Engineer: The target is an AraC family transcriptional regulator from Bradyrhizobium: MKWKGRHADIMARFEEALAVRNEGHLNLSGLCATIGVPERTLRLCCAEFLGISPGRYHLLRRLNRARSALRRANPDTASVSEIARDHQFTELGRFAVAYRAVFGETPSSTLRRVSNGTE

The starting nanobody is: QVQLVESGGGLVQAGGSLRLSCAASRRLSSFISMAWFRQAPGKEREFVAKIYIRPGVATYGDSVKGRFTISRDKGKNTVYLQMDSLKPEDTAVYYCAANEFIPRADDPEDADYWGQGTQVTVSS

Here is the predicted structure of the unmutated complex.
């Protein structure tokens, strides 16, 4: 369908634009200007493709990148607070709450690689 | 928690076709995207194809574009890879992957879940 092709192009540009951004607060109007679409159009594409808002997706993306960093880090030398700040989370308590809500474990558990033997 | 089980691999002559299946133990709608990767002996794991589960929209790696088609059947909790015009260079173990949180499928480190793989061998 013609409209699905256009929305797929918008999603690709959105993902590319987020991949180069390293900011905690999503400047949605600036992002929309960069990718060349109205804010309403981006929100519709995100609802269609992801089932969530652009801001929610940006948060999930940052949390997932922080989890990847925690998984790779040396638990003897790395800190949860440093990794959270590297991903633009300025309040550790709020980060930990959001992280647990999304992943079902604490950031400290991920860093320590607490093994449960399940996949 | 989540199991992805690939099937449909095997031996096929060059120019032939195969269809791979990836059955998920969880509803497909719980994933943002699913993908296929492949790995030949001595090589890095290579992105093959991704599908956004909600709209059913696909993207492909350059080496398979026009020959491979990814699709999904939400009713069967299964993602498919139709492989046509197969070449010996397509010989690899094919892995199904799923992303629950972000739909970047071109980096294998971003996948949240992996299958165990199915062998595809294309003879010349």
């Amino acid at each position: 369908m013609k409209w699905k092709g256009r929305h797929a192009d918008i999603m690709a540009r959105f993902e590319e634009a987020l991949a180069v951004r390293n900011e905690g607060h999503l400047n949605l109007s600036g992002l929309c200007a960069t990718i060349g679409v109205p804010e309403r159009t981006l929100r519709l594409c995100c609802a269609e493709f992801l089932g969530i808002s652009p801001g929610r997706y940006h948060l999930l993306r940052r949390l997932n990148r922080a989890r990847s960093a925690l998984r790779r880090a040396n638990p003897d030398t790395a800190s949860v607070s440093e990794i959270a700040r590297d991903h633009q989370f300025t309040e550790l308590g709020r980060f930990a709450v959001a992280y647990r809500a999304v992943f079902g474990e604490t950031p400290s558990s991920t860093l320590r690689r607490v093994s449960n033997g399940t996949e | 928690q989540v199991q992805l089980v690939e099937s449909g691999g095997g031996l096929v002559q060059a120019g032939g076709s195969l269809r791979l299946s990836c059955a998920a133990s969880r509803r497909l709608s719980s994933f943002i995207s699913m993908a296929w990767f492949r790995q030949a002996p001595g090589k890095e794991r290579e992105f093959v194809a991704k599908i956004y589960i909600r709209p059913g929209v696909a993207t492909y790696g350059d080496s398979v574009k026009g020959r491979f088609t990814i699709s999904r059947d939400k009713g069967k909790n299964t993602v498919y890879l139709q492989m046509d015009s197969l070449k010996p260079e397509d010989t690899a173990v094919y892995y199904c992957a799923a992303n629950e949180f972000i739909p970047r499928a071109d980096d294998p480190e971003d996948a949240d879940y992996w299958g165990q793989g199915t062998q595809v061998t294309v003879s010349s």

All structures and binding outcomes here are computed, not measured.

The first variant swaps binder tyrosine 52 to tryptophan and aspartate 112 to arginine. Tyr52 hydrogen-bonds to target Glu15 and touches Phe49; Asp112 salt-bridges target Arg67. Keep it or drop it?

Analyst: Either way; predicted binding hardly shifts, so the parent sequence stays. Trp52 trades the hydrogen bond for contact with target Met11, Glu15, Phe49 and Leu50. Arg112 touches target Phe103 but sits near positive Arg67. Broader packing may offset the poorer charge match.

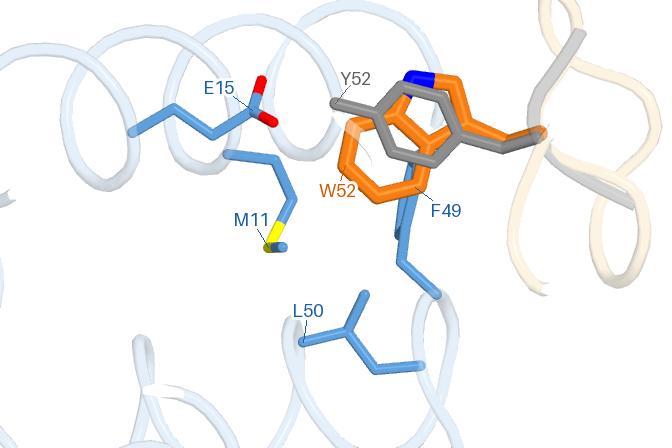
Tyrosine 52 to tryptophan, old side chain gray and new orange, with target Met11, Glu15, Phe49 and Leu50 in blue. Here and below, any dashes link polar atoms that lie close in one sampled model; the discussion ignores those that don't recur across predictions.

Engineer: How would arginine 54 to leucine, proline 55 to leucine, phenylalanine 101 to threonine and aspartate 110 to serine fare? Arg54 hydrogen-bonds to target Ala47's backbone, Pro55 meets target Phe49, Phe101 covers target Asn64, Val102 and Phe103, and Asp110 grazes Asn64.

Analyst: Likely worse than the parent sequence, in a different pose. Leu54 moves to target Ile52, Leu55 to Leu50 and Gly51, and Thr101 to Glu15 and Arg61. Vacating the hydrophobic patch under Phe101 may contribute.

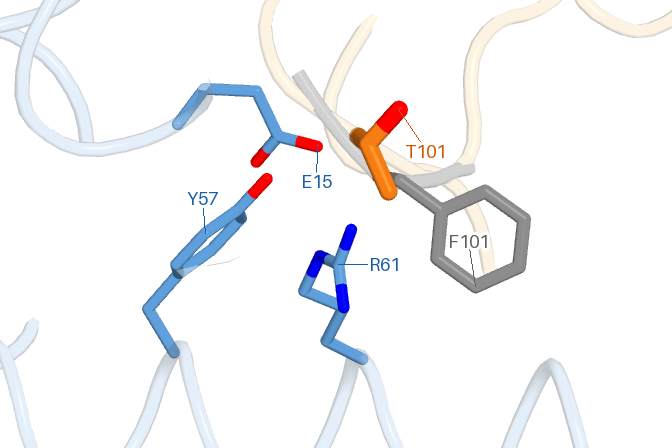
Phenylalanine 101 to threonine near target Glu15, Tyr57 and Arg61, with the old binder overlaid on the new pose.

Engineer: Characterise phenylalanine 101 to glutamine, isoleucine 102 to phenylalanine, arginine 104 to proline and aspartate 112 to threonine. Beside Phe101's patch, Ile102 touches target Arg61 and Asn64, Asp112 holds target Arg67, and Arg104 lacks a steady partner.

Analyst: Predicted binding is essentially unchanged. Gln101 only brushes target Leu60, but binder Phe102 takes over target Val102 and Phe103, and Thr112 hydrogen-bonds to Arg67. A neighbouring ring can apparently cover the same patch.

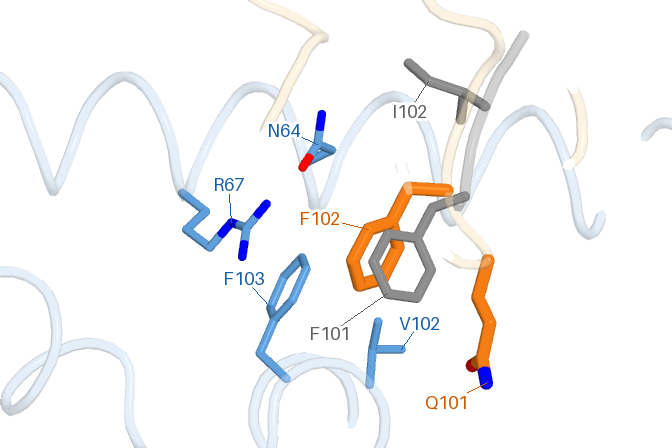
Isoleucine 102 to phenylalanine and phenylalanine 101 to glutamine near target Val102 and Phe103, with the old binder overlaid on the new pose.

Engineer: Summarise tyrosine 52 to phenylalanine, proline 55 to serine, phenylalanine 101 to serine and proline 103 to isoleucine. Tyr52 and Pro55 share target Phe49, Phe101 covers its patch, and Pro103 rests against target Leu50 and Tyr57.

Analyst: Reduced binding is predicted. No reliable pose emerges, so contacts cannot explain it, though the swaps remove both a hydrogen-bonding hydroxyl and the ring at 101.

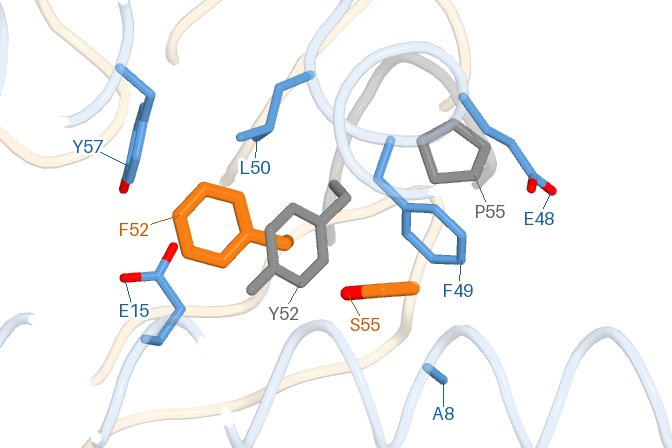
Tyrosine 52 to phenylalanine and proline 55 to serine, with target Glu15, Phe49 and Leu50.

Engineer: Keep or drop isoleucine 102 to threonine with aspartate 110 to tyrosine? Ile102 lies against target Arg61 and Asn64, and Asp110 just reaches Asn64.

Analyst: Either way; modelled binding is similar, and the parent sequence stays. Thr102 skims target Tyr57 and Asn64, and Tyr110 skims target Arg65, perhaps too lightly to matter.

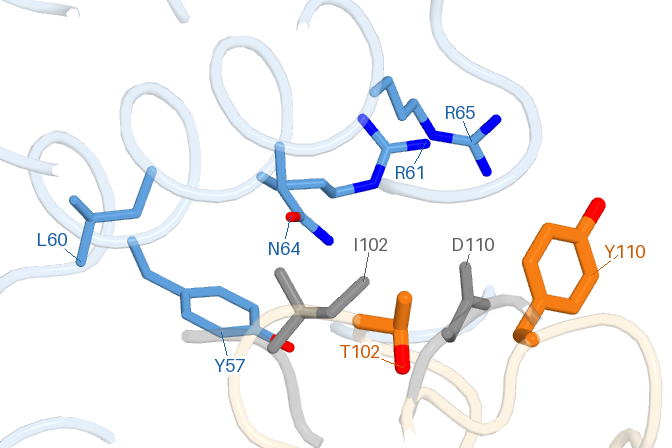
Isoleucine 102 to threonine and aspartate 110 to tyrosine, with target Tyr57, Asn64 and Arg65.

Engineer: How would proline 55 to tyrosine and valine 57 to tyrosine fare? Both CDR2 residues lean on target Phe49.

Analyst: Likely far worse than the parent sequence. The binder has no dependable placement; two large rings may not fit where compact side chains sit.

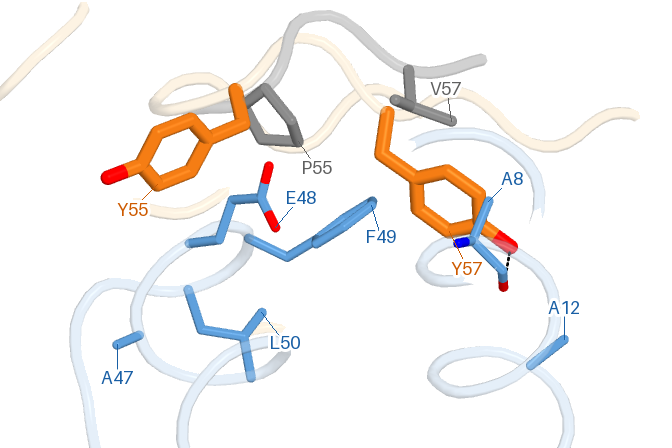
Proline 55 to tyrosine and valine 57 to tyrosine, with target Glu48, Phe49 and Leu50.

Engineer: Characterise arginine 104 to glutamate with alanine 111 to valine. Neither CDR3 residue has a lasting target contact.

Analyst: Predicted binding improves, and this becomes the parent sequence. Glu104 salt-bridges target Arg61 and Arg65 and hydrogen-bonds to Tyr57, despite negative Glu15 nearby. Val111 merely grazes target Arg71. The charge reversal plausibly suits this arginine-rich helix, though neither swap is tested alone.

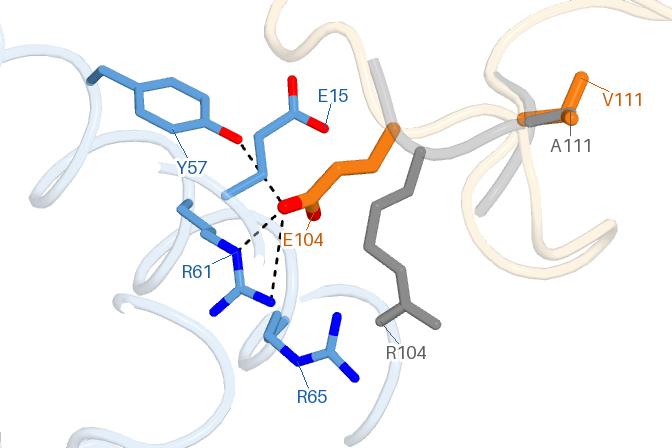
Arginine 104 to glutamate and alanine 111 to valine, with target Glu15, Tyr57, Arg61 and Arg65.

Engineer: Summarise lysine 50 to arginine with proline 103 to serine. Lys50 now only brushes target Glu15; Pro103 touches target Leu50 and Tyr57.

Analyst: Reduced binding is expected. Arg50 finds no steady partner, while Ser103 hydrogen-bonds to target Glu15 and, through backbone, Tyr57. Binder Tyr52 and Arg54 lose their hydrogen bonds, which may outweigh those gains.

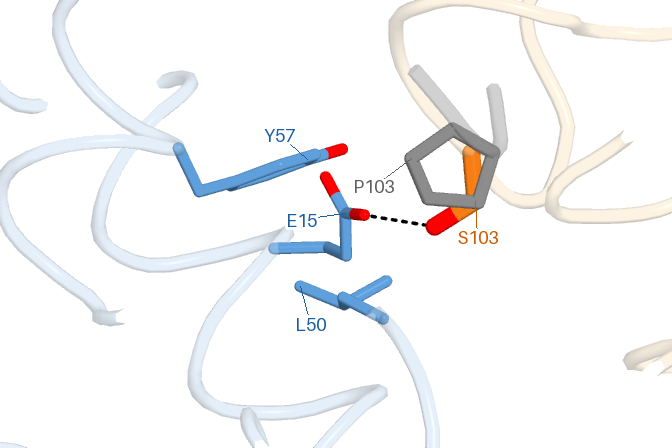
Proline 103 to serine, with target Glu15, Leu50 and Tyr57.

Engineer: Keep or drop proline 55 to valine with isoleucine 102 to threonine? Pro55 touches target Phe49 and makes a backbone hydrogen bond to Lys4. Ile102 contacts target Tyr57, Leu60, Arg61 and Asn64.

Analyst: Keep it as the parent sequence; predicted binding improves. Val55 nestles against target Glu48 and Phe49, Thr102 retains all those contacts except Asn64, and binder Asp112 hydrogen-bonds to that residue. Thr102 appears in an earlier neutral variant, so valine's compact fit may matter more, though the backgrounds differ.

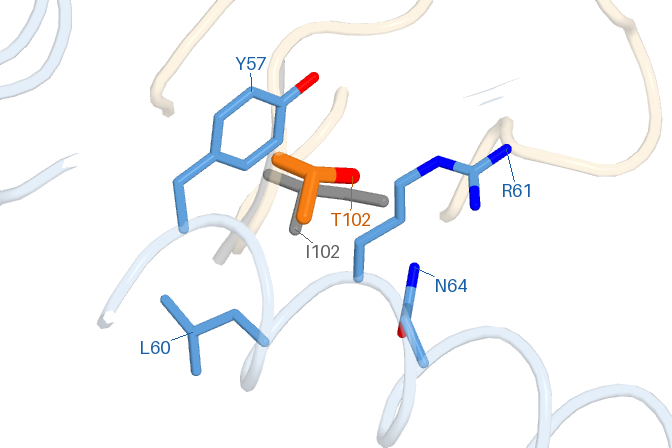
Isoleucine 102 to threonine, with target Tyr57, Leu60, Arg61 and Asn64.

Engineer: How would phenylalanine 101 to tryptophan and aspartate 110 to leucine fare? Phe101 covers target Val102 and Phe103; Asp110 now salt-bridges target Arg65.

Analyst: Likely on par with the parent sequence, which stays. Trp101 adds target Leu60, and Leu110 lies against Arg65. Binder Glu104 picks up the Arg65 salt bridge but loses its hydrogen bond to target Tyr57, so gains and losses may cancel.

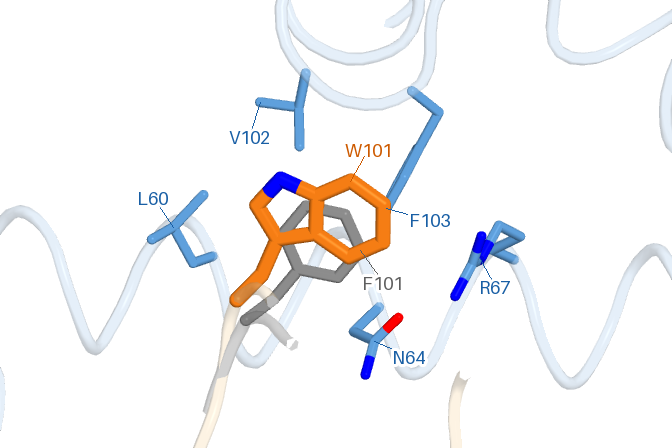
Phenylalanine 101 to tryptophan, with target Leu60, Val102 and Phe103.

Engineer: Characterise proline 103 to alanine, alanine 105 to valine, glutamate 109 to leucine and aspartate 110 to tyrosine. Pro103 touches target Glu15, Leu50 and Tyr57, Ala105 has no stable contact, Glu109 grazes target Ser68, and Asp110 pairs with target Arg65.

Analyst: Predicted binding improves greatly, and all four enter the parent sequence. Ala103 and Leu109 make backbone hydrogen bonds to target Tyr57 and Ser68, respectively. Leu109 also meets target Arg72, Tyr110 covers target Arg65 and Ser68, and Val105 stays unengaged. Binder Glu104 regains Arg65, while Lys50 and Tyr52 lose their bonds to target Glu15. Fuller coverage of the helix probably helps, but no single swap can be credited.

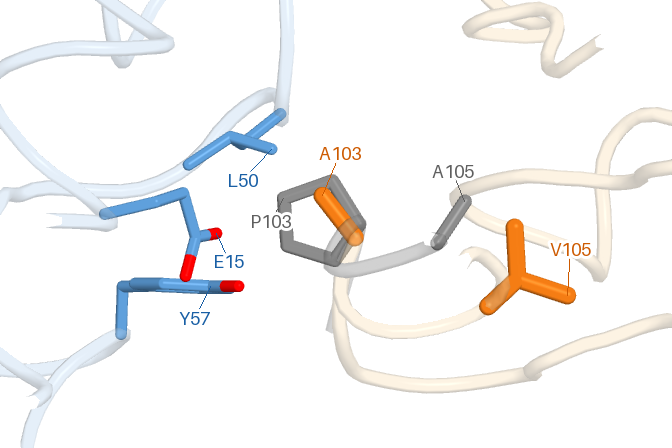
Proline 103 to alanine and alanine 105 to valine, with target Glu15, Leu50 and Tyr57.

Engineer: Summarise serine 33 to alanine, glutamate 104 to alanine, leucine 109 to glutamate and tyrosine 110 to leucine. Ser33 has no steady partner, Glu104 bridges target Arg61 and Arg65, and Leu109 and Tyr110 span target Arg65, Ser68 and Arg72.

Analyst: Computed binding is about unaltered, so the parent sequence stays. Ala104 forfeits both salt bridges, but Glu109 forms one with target Arg72, and Leu110 gains a backbone hydrogen bond to target Asn64. These may compensate.

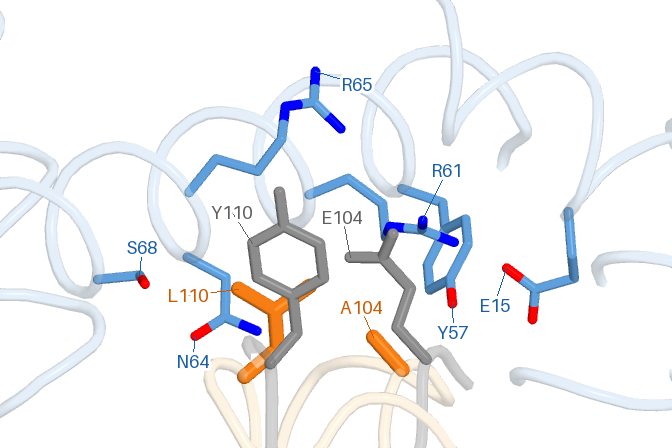
Glutamate 104 to alanine and tyrosine 110 to leucine, with target Arg61, Asn64 and Arg65.

Engineer: Keep or drop tyrosine 52 to histidine with glutamate 104 to arginine? Tyr52 sits against target Phe49 and Leu50; Glu104 pairs with target Arg61 and Arg65.

Analyst: Drop it; predicted binding suffers badly, with no trustworthy pose. Repulsion from the target arginines is plausible, but the starting binder docks with Arg104, so histidine's smaller, more polar ring may share the blame.

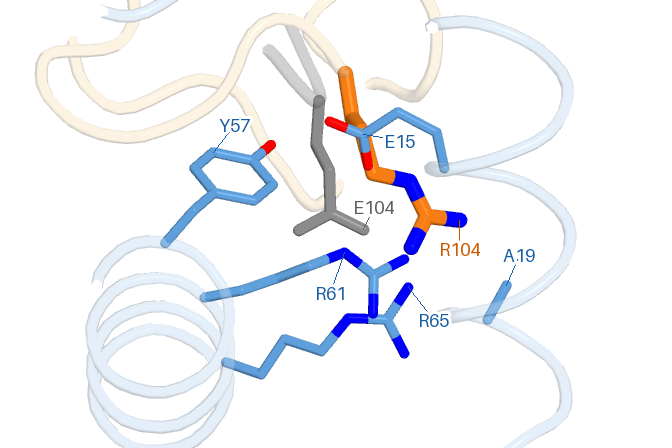
Glutamate 104 to arginine near target Glu15, Arg61 and Arg65, with the variant overlaid on the earlier pose.

Engineer: How would tyrosine 52 to serine, phenylalanine 101 to leucine, leucine 109 to glycine and tyrosine 110 to isoleucine fare? In order, they touch target Phe49 and Leu50; Leu60, Val102 and Phe103; Ser68 and Arg72; and Arg65 and Ser68.

Analyst: Likely far worse than the parent sequence. Each keeps only part of its footprint: target Phe49, Phe103, Ser68 and Arg65, respectively. The smaller side chains probably leave the interface underpacked.

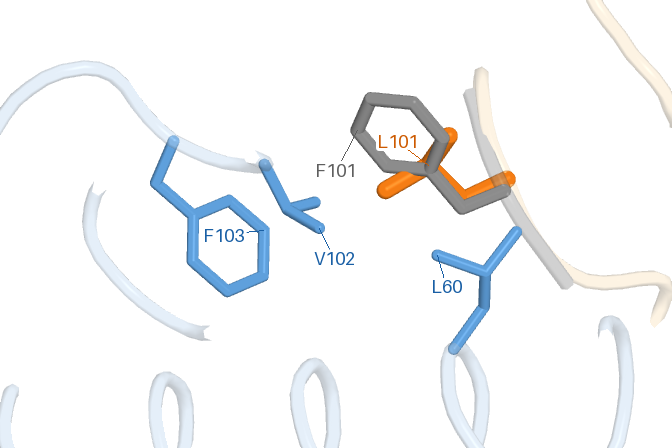
Phenylalanine 101 to leucine, with target Leu60, Val102 and Phe103.

Engineer: Characterise threonine 102 to isoleucine, alanine 103 to proline, glutamate 104 to leucine and tyrosine 110 to aspartate. Thr102 touches target Tyr57, Arg61 and Asn64, Ala103 bonds to Tyr57, Glu104 bridges target Arg61 and Arg65, and Tyr110 covers Arg65 and Ser68.

Analyst: Predicted binding is severely impaired. Leu104 loses the salt bridges, Pro103 the backbone bond, and Ile102 shifts to target Leu60 and Asn64, although Asp110 pairs with Arg65. Since alanine is tolerated at 104 in another variant, the combined losses, including the hold on target Arg61, seem responsible.

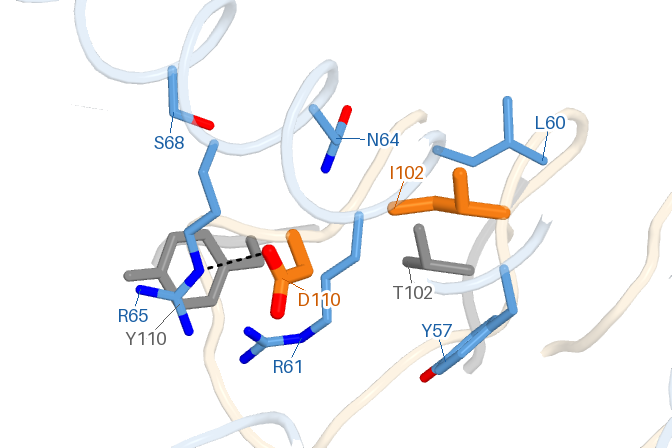
Threonine 102 to isoleucine and tyrosine 110 to aspartate, with target Leu60, Arg61, Asn64 and Arg65.

Engineer: Which design is best overall?

Analyst: The parent sequence carrying Val55, Thr102, Ala103, Glu104, Val105, Leu109, Tyr110 and Val111. It has a confidently modelled interface and is predicted to bind far better than the start: QVQLVESGGGLVQAGGSLRLSCAASRRLSSFISMAWFRQAPGKEREFVAKIYIRVGVATYGDSVKGRFTISRDKGKNTVYLQMDSLKPEDTAVYYCAANEFTAEVDDPLYVDYWGQGTQVTVSS

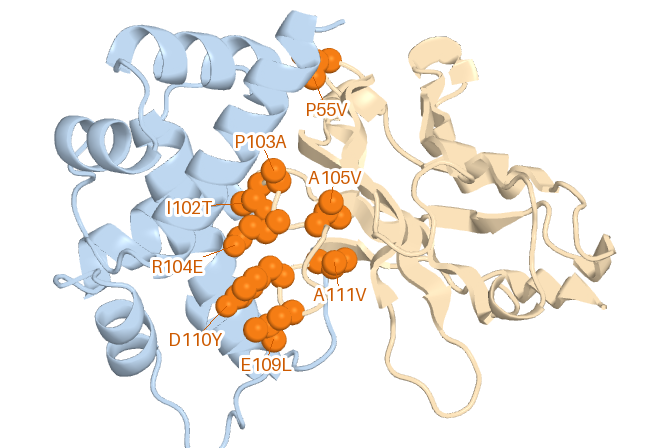
The whole final complex, target pale blue and binder pale orange, with side chains that differ from the start as orange spheres.

Engineer: What does this target want from a binder?

Analyst: Around target Phe49 and Leu50, the predictions favor a CDR2 with a large aromatic at 52, Arg54 reaching the target backbone, and compact valines at 55 and 57. In CDR3, they favor an aromatic at 101, or possibly next door, over target Val102 and Phe103.

Along the target helix from Tyr57 to Arg72, they favor small binder residues at 102 and 103, Leu109 and Tyr110 for packing, and acids facing the arginines: Glu104 for target Arg61 and Arg65, and Asp112 for target Arg67. Individual salt bridges appear replaceable when other contacts compensate.

They disfavor paired bulky rings at 55 and 57, shrinking several packing residues together, and combinations that put arginine or leucine in place of Glu104. Every variant carries several swaps, so each single-position preference remains an inference.